The binder covers a patch of β-strands and neighbouring loops on a bacterial YceI family protein, a surface where nonpolar side chains lie among polar and charged ones. It is a 67-residue minibinder with three helices. All structures and binding effects here are computed, so experiments might show something different.

Target sequence: MNSRELMLALSLIAFAYAPLTLADNSGRLIQGAGTTMVTGGTGAPDFVPVITKFGIHWRNGQGRLECLALAPSAKAGDPGSGNFDKNVMYVTGTIESVEVHGKVAHLTGKATVTGLGAGSDRPFTATAERGGPGAQFVLTVSGLTFDEIVLDGQIKF

Starting binder: MSEEEKKLEKEILELATKLFKRIKEKNPDLKDSDENYEKAARPFYDYFKPRMSLRRIKRILEAALAR

Folding the sequences together gives this model.
């Protein structure tokens, strides 16, 4: 076996192993932004609807998460009934780790929460499904789980 | 409003009502609410109507209910 054949064989092995390490992917970019709706979980509110404006970003081992849960400020049928401007929960966090399995990213980190589940240094976990409307986003923080579905926007990675 | 749009509005409101009722059923620890789920669907519809097509809203609600 000459040196070119050995180099080609080593290159093929390295190439095959590189795709298999996608779970962490030091260079992977995760981006998500849009509007979700709470569809379930132990944190689901007593009244519906609630929408969430969310943002996630992860690159180079660093990332942030932001979720703003909004309820209607007016009764159905009254002026302003389509305005979702009552803040019922606000989550701002630092993403500390990511694992990607197929179309799902598993995020962990720490967050500050105001409103429902309020507190600082709250451990959180999240799962984010790649895709646009219909994609799932699940957040667990302060002992509460929020099962949500993307209505507008997307999650990319 | 066209006949197609009237049909889509009705379907969207029915799907949203069904979804909100399901949220209560899946989460038995939630406090009971005397809130009319059909009335709760109106704020949802009013919020999204200017932001996306009615067909897209319908598909999203169908996907949520299929989960």
């Amino acid at each position: 076996m000459n040196s070119r054949e050995l180099m080609l064989a080593l290159s093929l092995i390295a190439f095959a192993y590189a795709p298999l390490t996608l779970a962490d992917n030091s260079g992977r970019l995760i981006q998500g932004a849009g509007t979700t709706m709470v569809t379930g979980g132990t944190g689901a509110p007593d009244f519906v609807p609630v929408i969430t404006k969310f943002g996630i970003h992860w690159r180079n081992g660093q990332g942030r998460l932001e979720c703003l849960a909004l309820a209607p400020s007016a009764k159905a049928g009254d002026p302003g009934s389509g305005n979702f401007d009552k803040n019922v929960m606000y989550v701002t966090g630092t993403i500390e780790s990511v694992e990607v399995h197929g179309k799902v990213a598993h995020l962990t980190g720490k967050a500050t929460v105001t409103g429902l589940g309020a507190g600082s240094d709250r451990p959180f976990t999240a799962t984010a499904e790649r895709g646009g409307p219909g994609a799932q986003f699940v957040l667990t923080v302060s002992g509460l789980t929020f099962d949500e579905i993307v209505l507008d926007g997307q999650i990319k990675f | 409003m066209s006949e197609e749009e009237k049909k889509l509005e009705k379907e969207i409101l029915e799907l949203a009502t069904k979804l909100f009722k399901r949220i209560k059923e899946k989460n038995p620890d939630l406090k009971d609410s005397d809130e009319n789920y059909e009335k709760a669907a109106r704020p949802f519809y009013d919020y999204f109507k200017p932001r996306m097509s009615l067909r897209r809203i319908k598909r999203i609600l169908e996907a949520a209910l299929a989960r």

Each round makes substitutions in the reference, the best binder so far, which is initially the starting design.

Round 1. Where does Y47L+R56V stand relative to the reference in binding the target?

Prediction: Behind it. In the reference, Y47 on binder helix 2 rests against target I51 and F84 and hydrogen-bonds to target K53, while R56 on helix 3 forms a salt bridge with target D152. Leucine and valine can make neither polar link, which may explain the decline. The variant cannot be placed reliably, and neither substitution can be blamed alone.

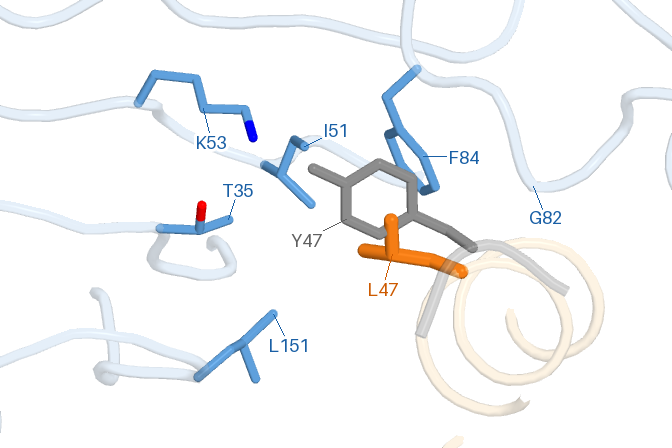
Y47L near target I51, K53 and F84, with the old side chain gray, the new one orange and target residues blue. The close-ups each come from a single predicted structure, whose polar contacts are dashed; the discussion ignores those that don't recur across predictions.

Round 2. Would N27Q+Y47L disrupt binding to the target?

Prediction: Yes, binding suffers. Binder loop residue N27 only grazes target G40, G41 and A44, and glutamine lengthens it by one carbon. Y47L again removes the ring and hydroxyl facing target I51, F84 and K53. That shared substitution is a natural suspect, but no dependable pose emerges and N27Q may also contribute.

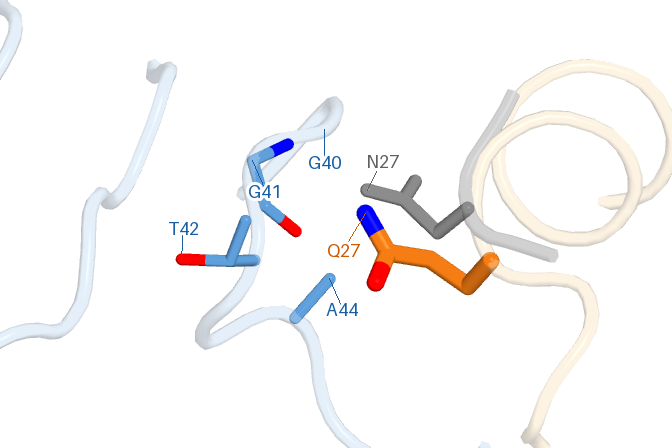
N27Q, overlaid on the reference pose, beside target G40, G41, T42 and A44.

Round 3. After P43L+D46H, does binding go down?

Prediction: Yes, it goes down. Both positions lie on binder helix 2, where P43 sits against target A76, S81 and F84, and binder D46 brushes target G82. The pair adds bulk and removes a negative charge. With the variant's placement uncertain, the contacts cannot tell which change matters.

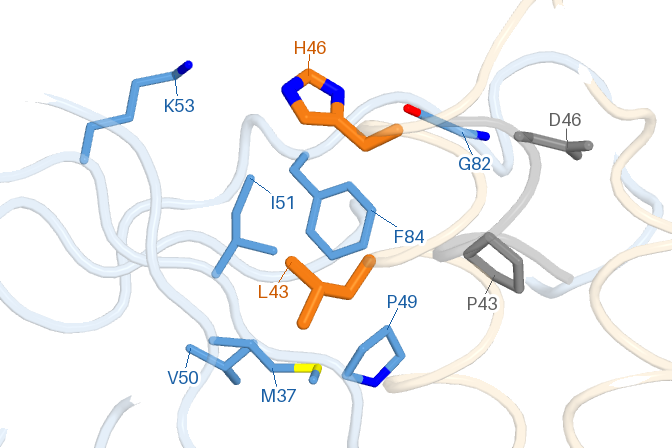
P43L+D46H, overlaid on the reference pose, near target P49, K53, G82 and F84.

Round 4. How does L30H change binding?

Prediction: It erodes binding. L30, in the loop after binder helix 1, leans on target A44 and P45. These small nonpolar partners probably suit leucine better than a polar histidine ring, although there is no trustworthy pose to show where the histidine goes.

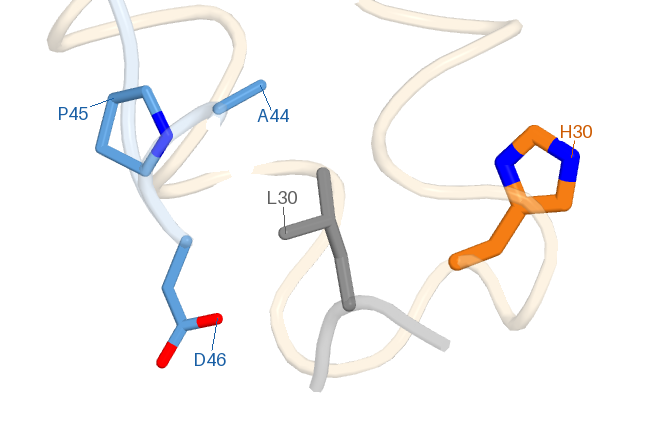
L30H, overlaid on the reference pose, beside target A44, P45 and D46.

Round 5. Is it true that Y47I+I60L would leave binding unaffected?

Prediction: No, binding would drop. Isoleucine at binder position 47 cannot keep the hydrogen bond to target K53. On helix 3, I60L moves the branch of a side chain that fits against target P133 and L151. Either could be costly, and the new contacts remain unresolved.

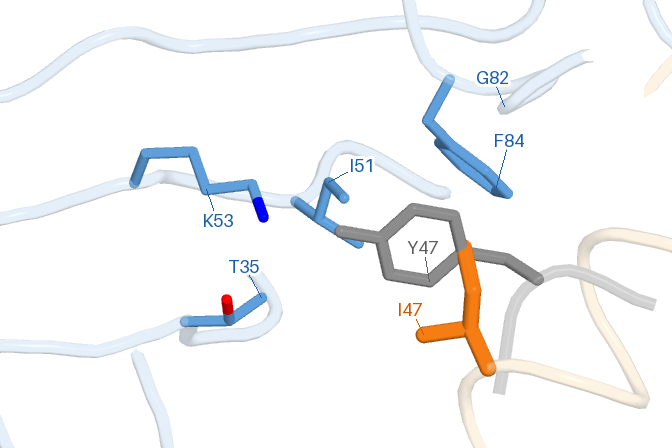
Y47I with target T35, I51, K53, G82 and F84.

Round 6. Would N36D hurt the binder's grip on the target?

Prediction: No, it would improve it. Neither asparagine nor aspartate at this helix 2 position holds a steady target contact, so direct contacts do not explain the gain. Elsewhere, binder F44 now meets target I51 and F84, which may reflect a small shift in how the helix sits. N36D is carried forward into the reference.

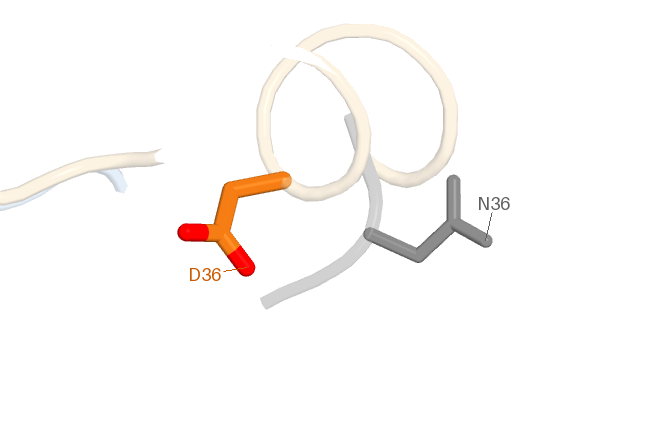
N36D on the binder, with no target residue close enough to be drawn.

Round 7. Where does A64I stand against the updated reference?

Prediction: Ahead of it. A64 on binder helix 3 scarcely reaches target G134 and I149, whereas isoleucine nestles against both, plus target P133 and L151. The larger, branched side chain appears to fill nonpolar space that alanine leaves open. Binder I23 also gains contact with target M37, binder K24 meets target F47, and binder N27 hydrogen-bonds to the backbone of target T39. A64I joins N36D in the reference.

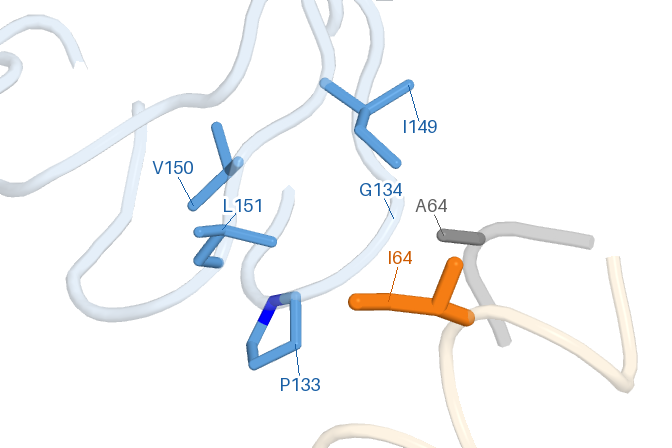
A64I among target P133, G134, I149, V150 and L151.

Round 8. Would I64M disrupt binding?

Prediction: Yes, severely. Methionine replaces the isoleucine seated against target P133, G134, I149 and L151, and the variant finds no convincing placement. Since both alanine and methionine trail isoleucine, this site seems to prefer compact, branched bulk to a tiny side chain or a long, flexible one. The binder keeps I64.

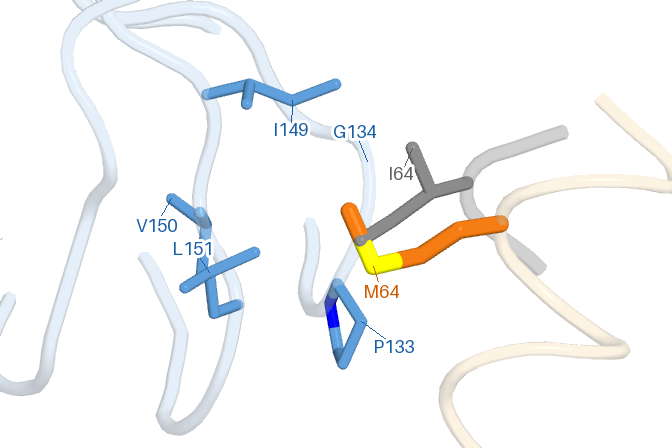
I64M beside target P133, G134, I149 and L151.

Round 9. Does binding fall after D32V+P43H?

Prediction: No, it rises by a large margin. Binder H43 keeps proline's contacts with target P49, A76, S81 and F84 and adds target P72 and K75. It also hydrogen-bonds to the backbones of target A76 and S81 and to the S81 side chain. In the binder loop, V32 lies against target F47, which aspartate only skims.

Nearby, binder D36, A40 and R42 gain contacts with target F47, P49 and A76, respectively. Binder K24 and A40 lose target F47, and binder I23 loses target M37. A hydrogen-bonding ring plausibly suits the target loop in a way that proline and the leucine of round 3 cannot, while valine suits an aromatic neighbour. Their contributions cannot be separated, and both enter the reference.

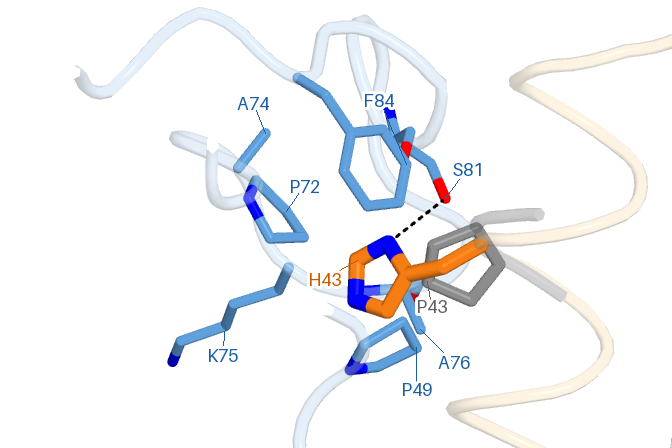
P43H with target P49, P72, K75, A76, S81 and F84.

Round 10. Briefly, what does Y47E do to binding?

Prediction: It erodes binding sharply. Glutamate still touches target I51 and F84, but the hydrogen bond to target K53 disappears and no salt bridge replaces it. Binder A40 regains target F47 without rescuing the design. This single substitution suggests that the site favors tyrosine's combination of ring and hydroxyl, consistent with the leucine and isoleucine variants.

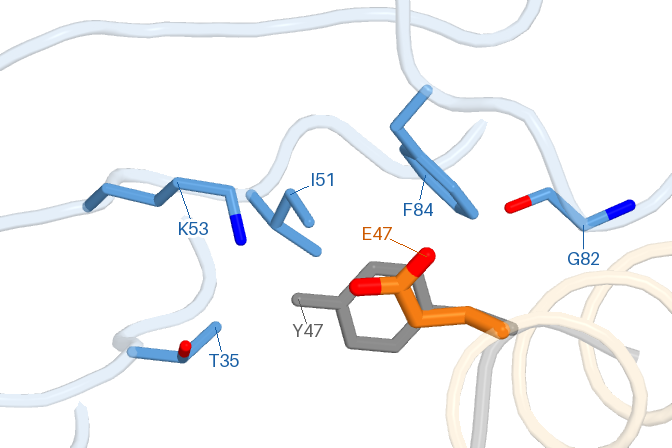
Y47E near target I51, K53 and F84.

Round 11. Is it true that L19A would make no difference to binding?

Prediction: No, binding would drop steeply. L19 on binder helix 1 covers target M37, while alanine makes no lasting contact. Binder F20, N27 and D36 also lose their links to target P49, T39 and F47, respectively. New contacts from binder A40, Y47 and I60 do not compensate, so leucine may help seat the surrounding interface as well.

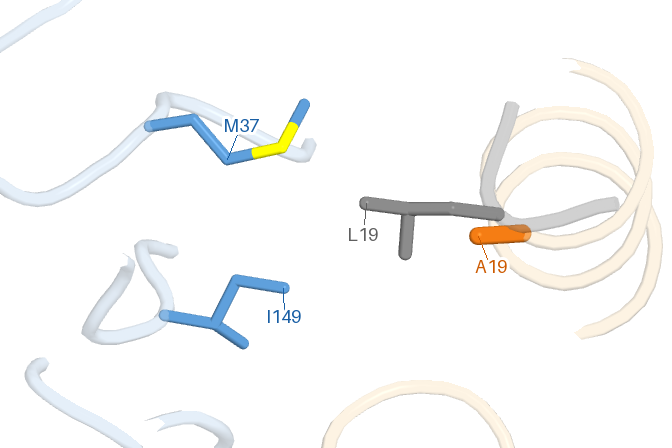
L19A with target M37 and I149.

Round 12. Would N27G+I60V loosen the binder's hold?

Prediction: Yes, greatly. Glycine loses the hydrogen bond from binder N27 to the backbone of target T39 and may make the loop more mobile. Binder V60 still touches target P133 and adds L151, but binder I64 loses target L151. Among other shifts, binder F20 loses target F47 and binder H43 fits less closely against target S81. The lost hydrogen bond is a plausible cause, though the smaller valine may share responsibility.

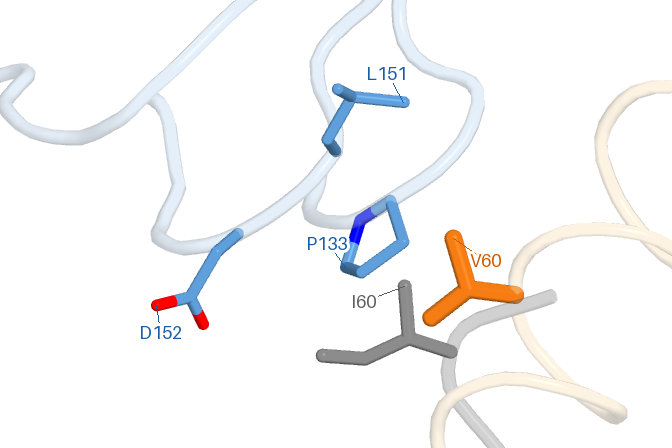
I60V beside target P133, L151 and D152.

Round 13. How does D36L+A40L rank against the reference?

Prediction: Behind it. On binder helix 2, L40 keeps alanine's contact with target P49 and adds target F47, which binder I23 now reaches too. L36, however, only brushes the target F47 ring that D36 rests on. The added nonpolar contact brings no net benefit, perhaps because aspartate's earlier advantage is lost or because L40 crowds the site.

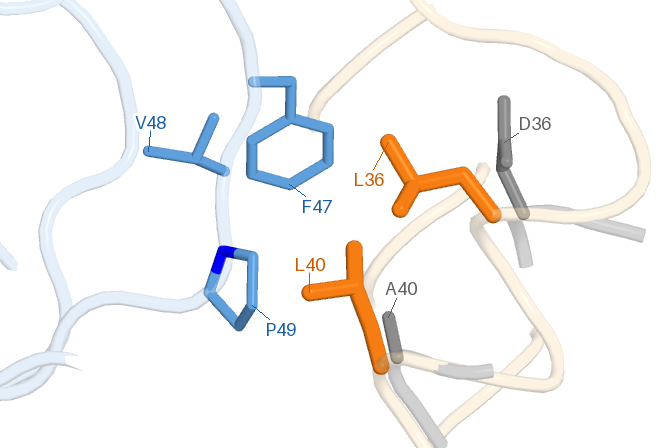
D36L+A40L near target F47, V48 and P49.

Round 14. Would L30E disrupt binding?

Prediction: Yes, badly. In this reference, binder L30 makes only glancing contact with target P45 and F47. Glutamate puts a negative charge close to target D46, so repulsion is a likely cause. Binder H43 also loosens against target S81, while binder K24 and A40 gain target F47. As with histidine, a polar replacement fares worse than leucine.

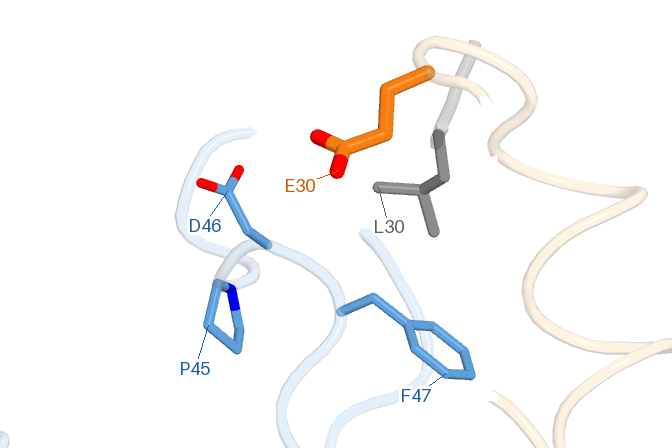
L30E beside target P45, D46 and F47.

Round 15. After R67K, does binding decline?

Prediction: No, it stays about level. At the binder's C-terminus, lysine preserves the salt bridge with target E129 and the contact with target G134. It gives up arginine's hydrogen bond to the G134 backbone and comes near the like charge of target K103, apparently at little cost. The reference retains R67.

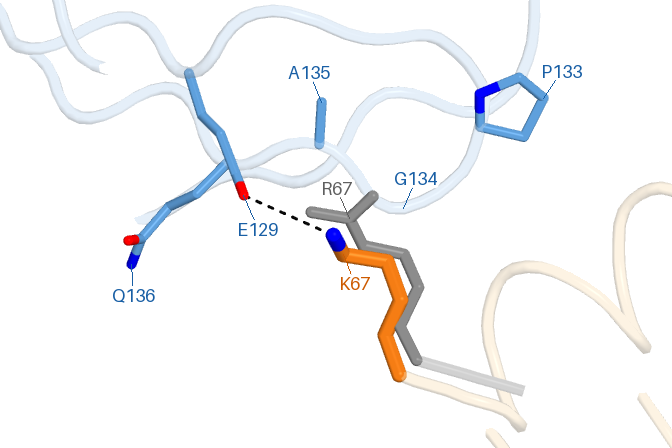
R67K with target E129, P133, G134, A135 and Q136.

Round 16. In short, how does F20D affect binding?

Prediction: It weakens binding. F20 on binder helix 1 spans target M37, F47 and P49, whereas aspartate holds none of them. Binder L19 loses target M37, and binder H43 eases away from target S81, although binder F44 picks up target M37, P49 and I51. A short, charged side chain is probably a poor match for this nonpolar patch.

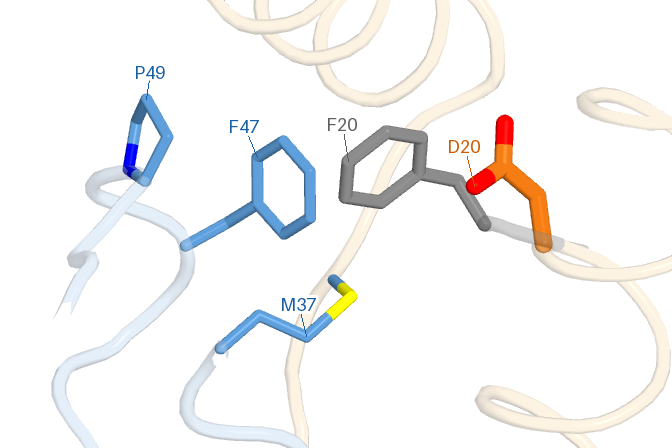
F20D near target M37, F47 and P49.

The best design overall is the round 9 variant, which carries D32V+N36D+P43H+A64I and is predicted to bind far better than the start, with a confidently modelled interface.

Final binder: MSEEEKKLEKEILELATKLFKRIKEKNPDLKVSDEDYEKAARHFYDYFKPRMSLRRIKRILEAILAR

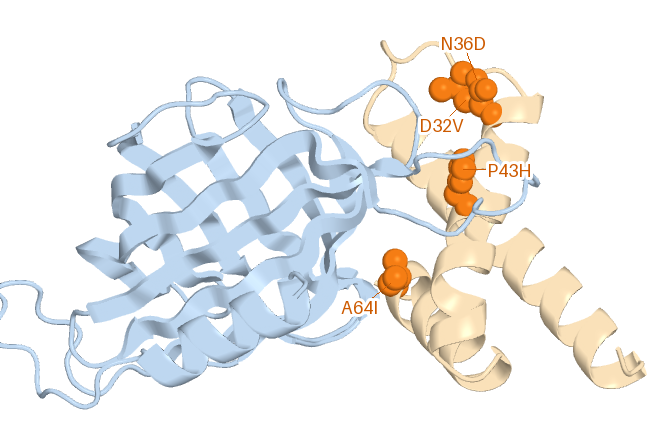
The whole final complex, with the target pale blue, the binder pale orange and the side chains that differ from the start as orange spheres.

For this target, the predictions favor well-fitted nonpolar side chains supported by specific hydrogen bonds. On the binder, that means leucine at 19 and phenylalanine at 20 over target M37, branched isoleucine at 64 against target P133, G134, I149 and L151, and tyrosine at 47 joining target I51, F84 and K53. They also favor aspartate at binder position 36 and, as a pair, histidine at 43 by target A76 and S81 with valine at 32 on target F47.

Binder N27, R56 and I60, which meet target T39, D152 and P133, look worth keeping, though each is changed only alongside another substitution. Either arginine or lysine serves at binder position 67, opposite target E129. The predictions argue against acidic side chains at binder positions 20, 30 and 47, histidine at 30, alanine at 19, methionine at 64, and leucines at 36 and 40 together.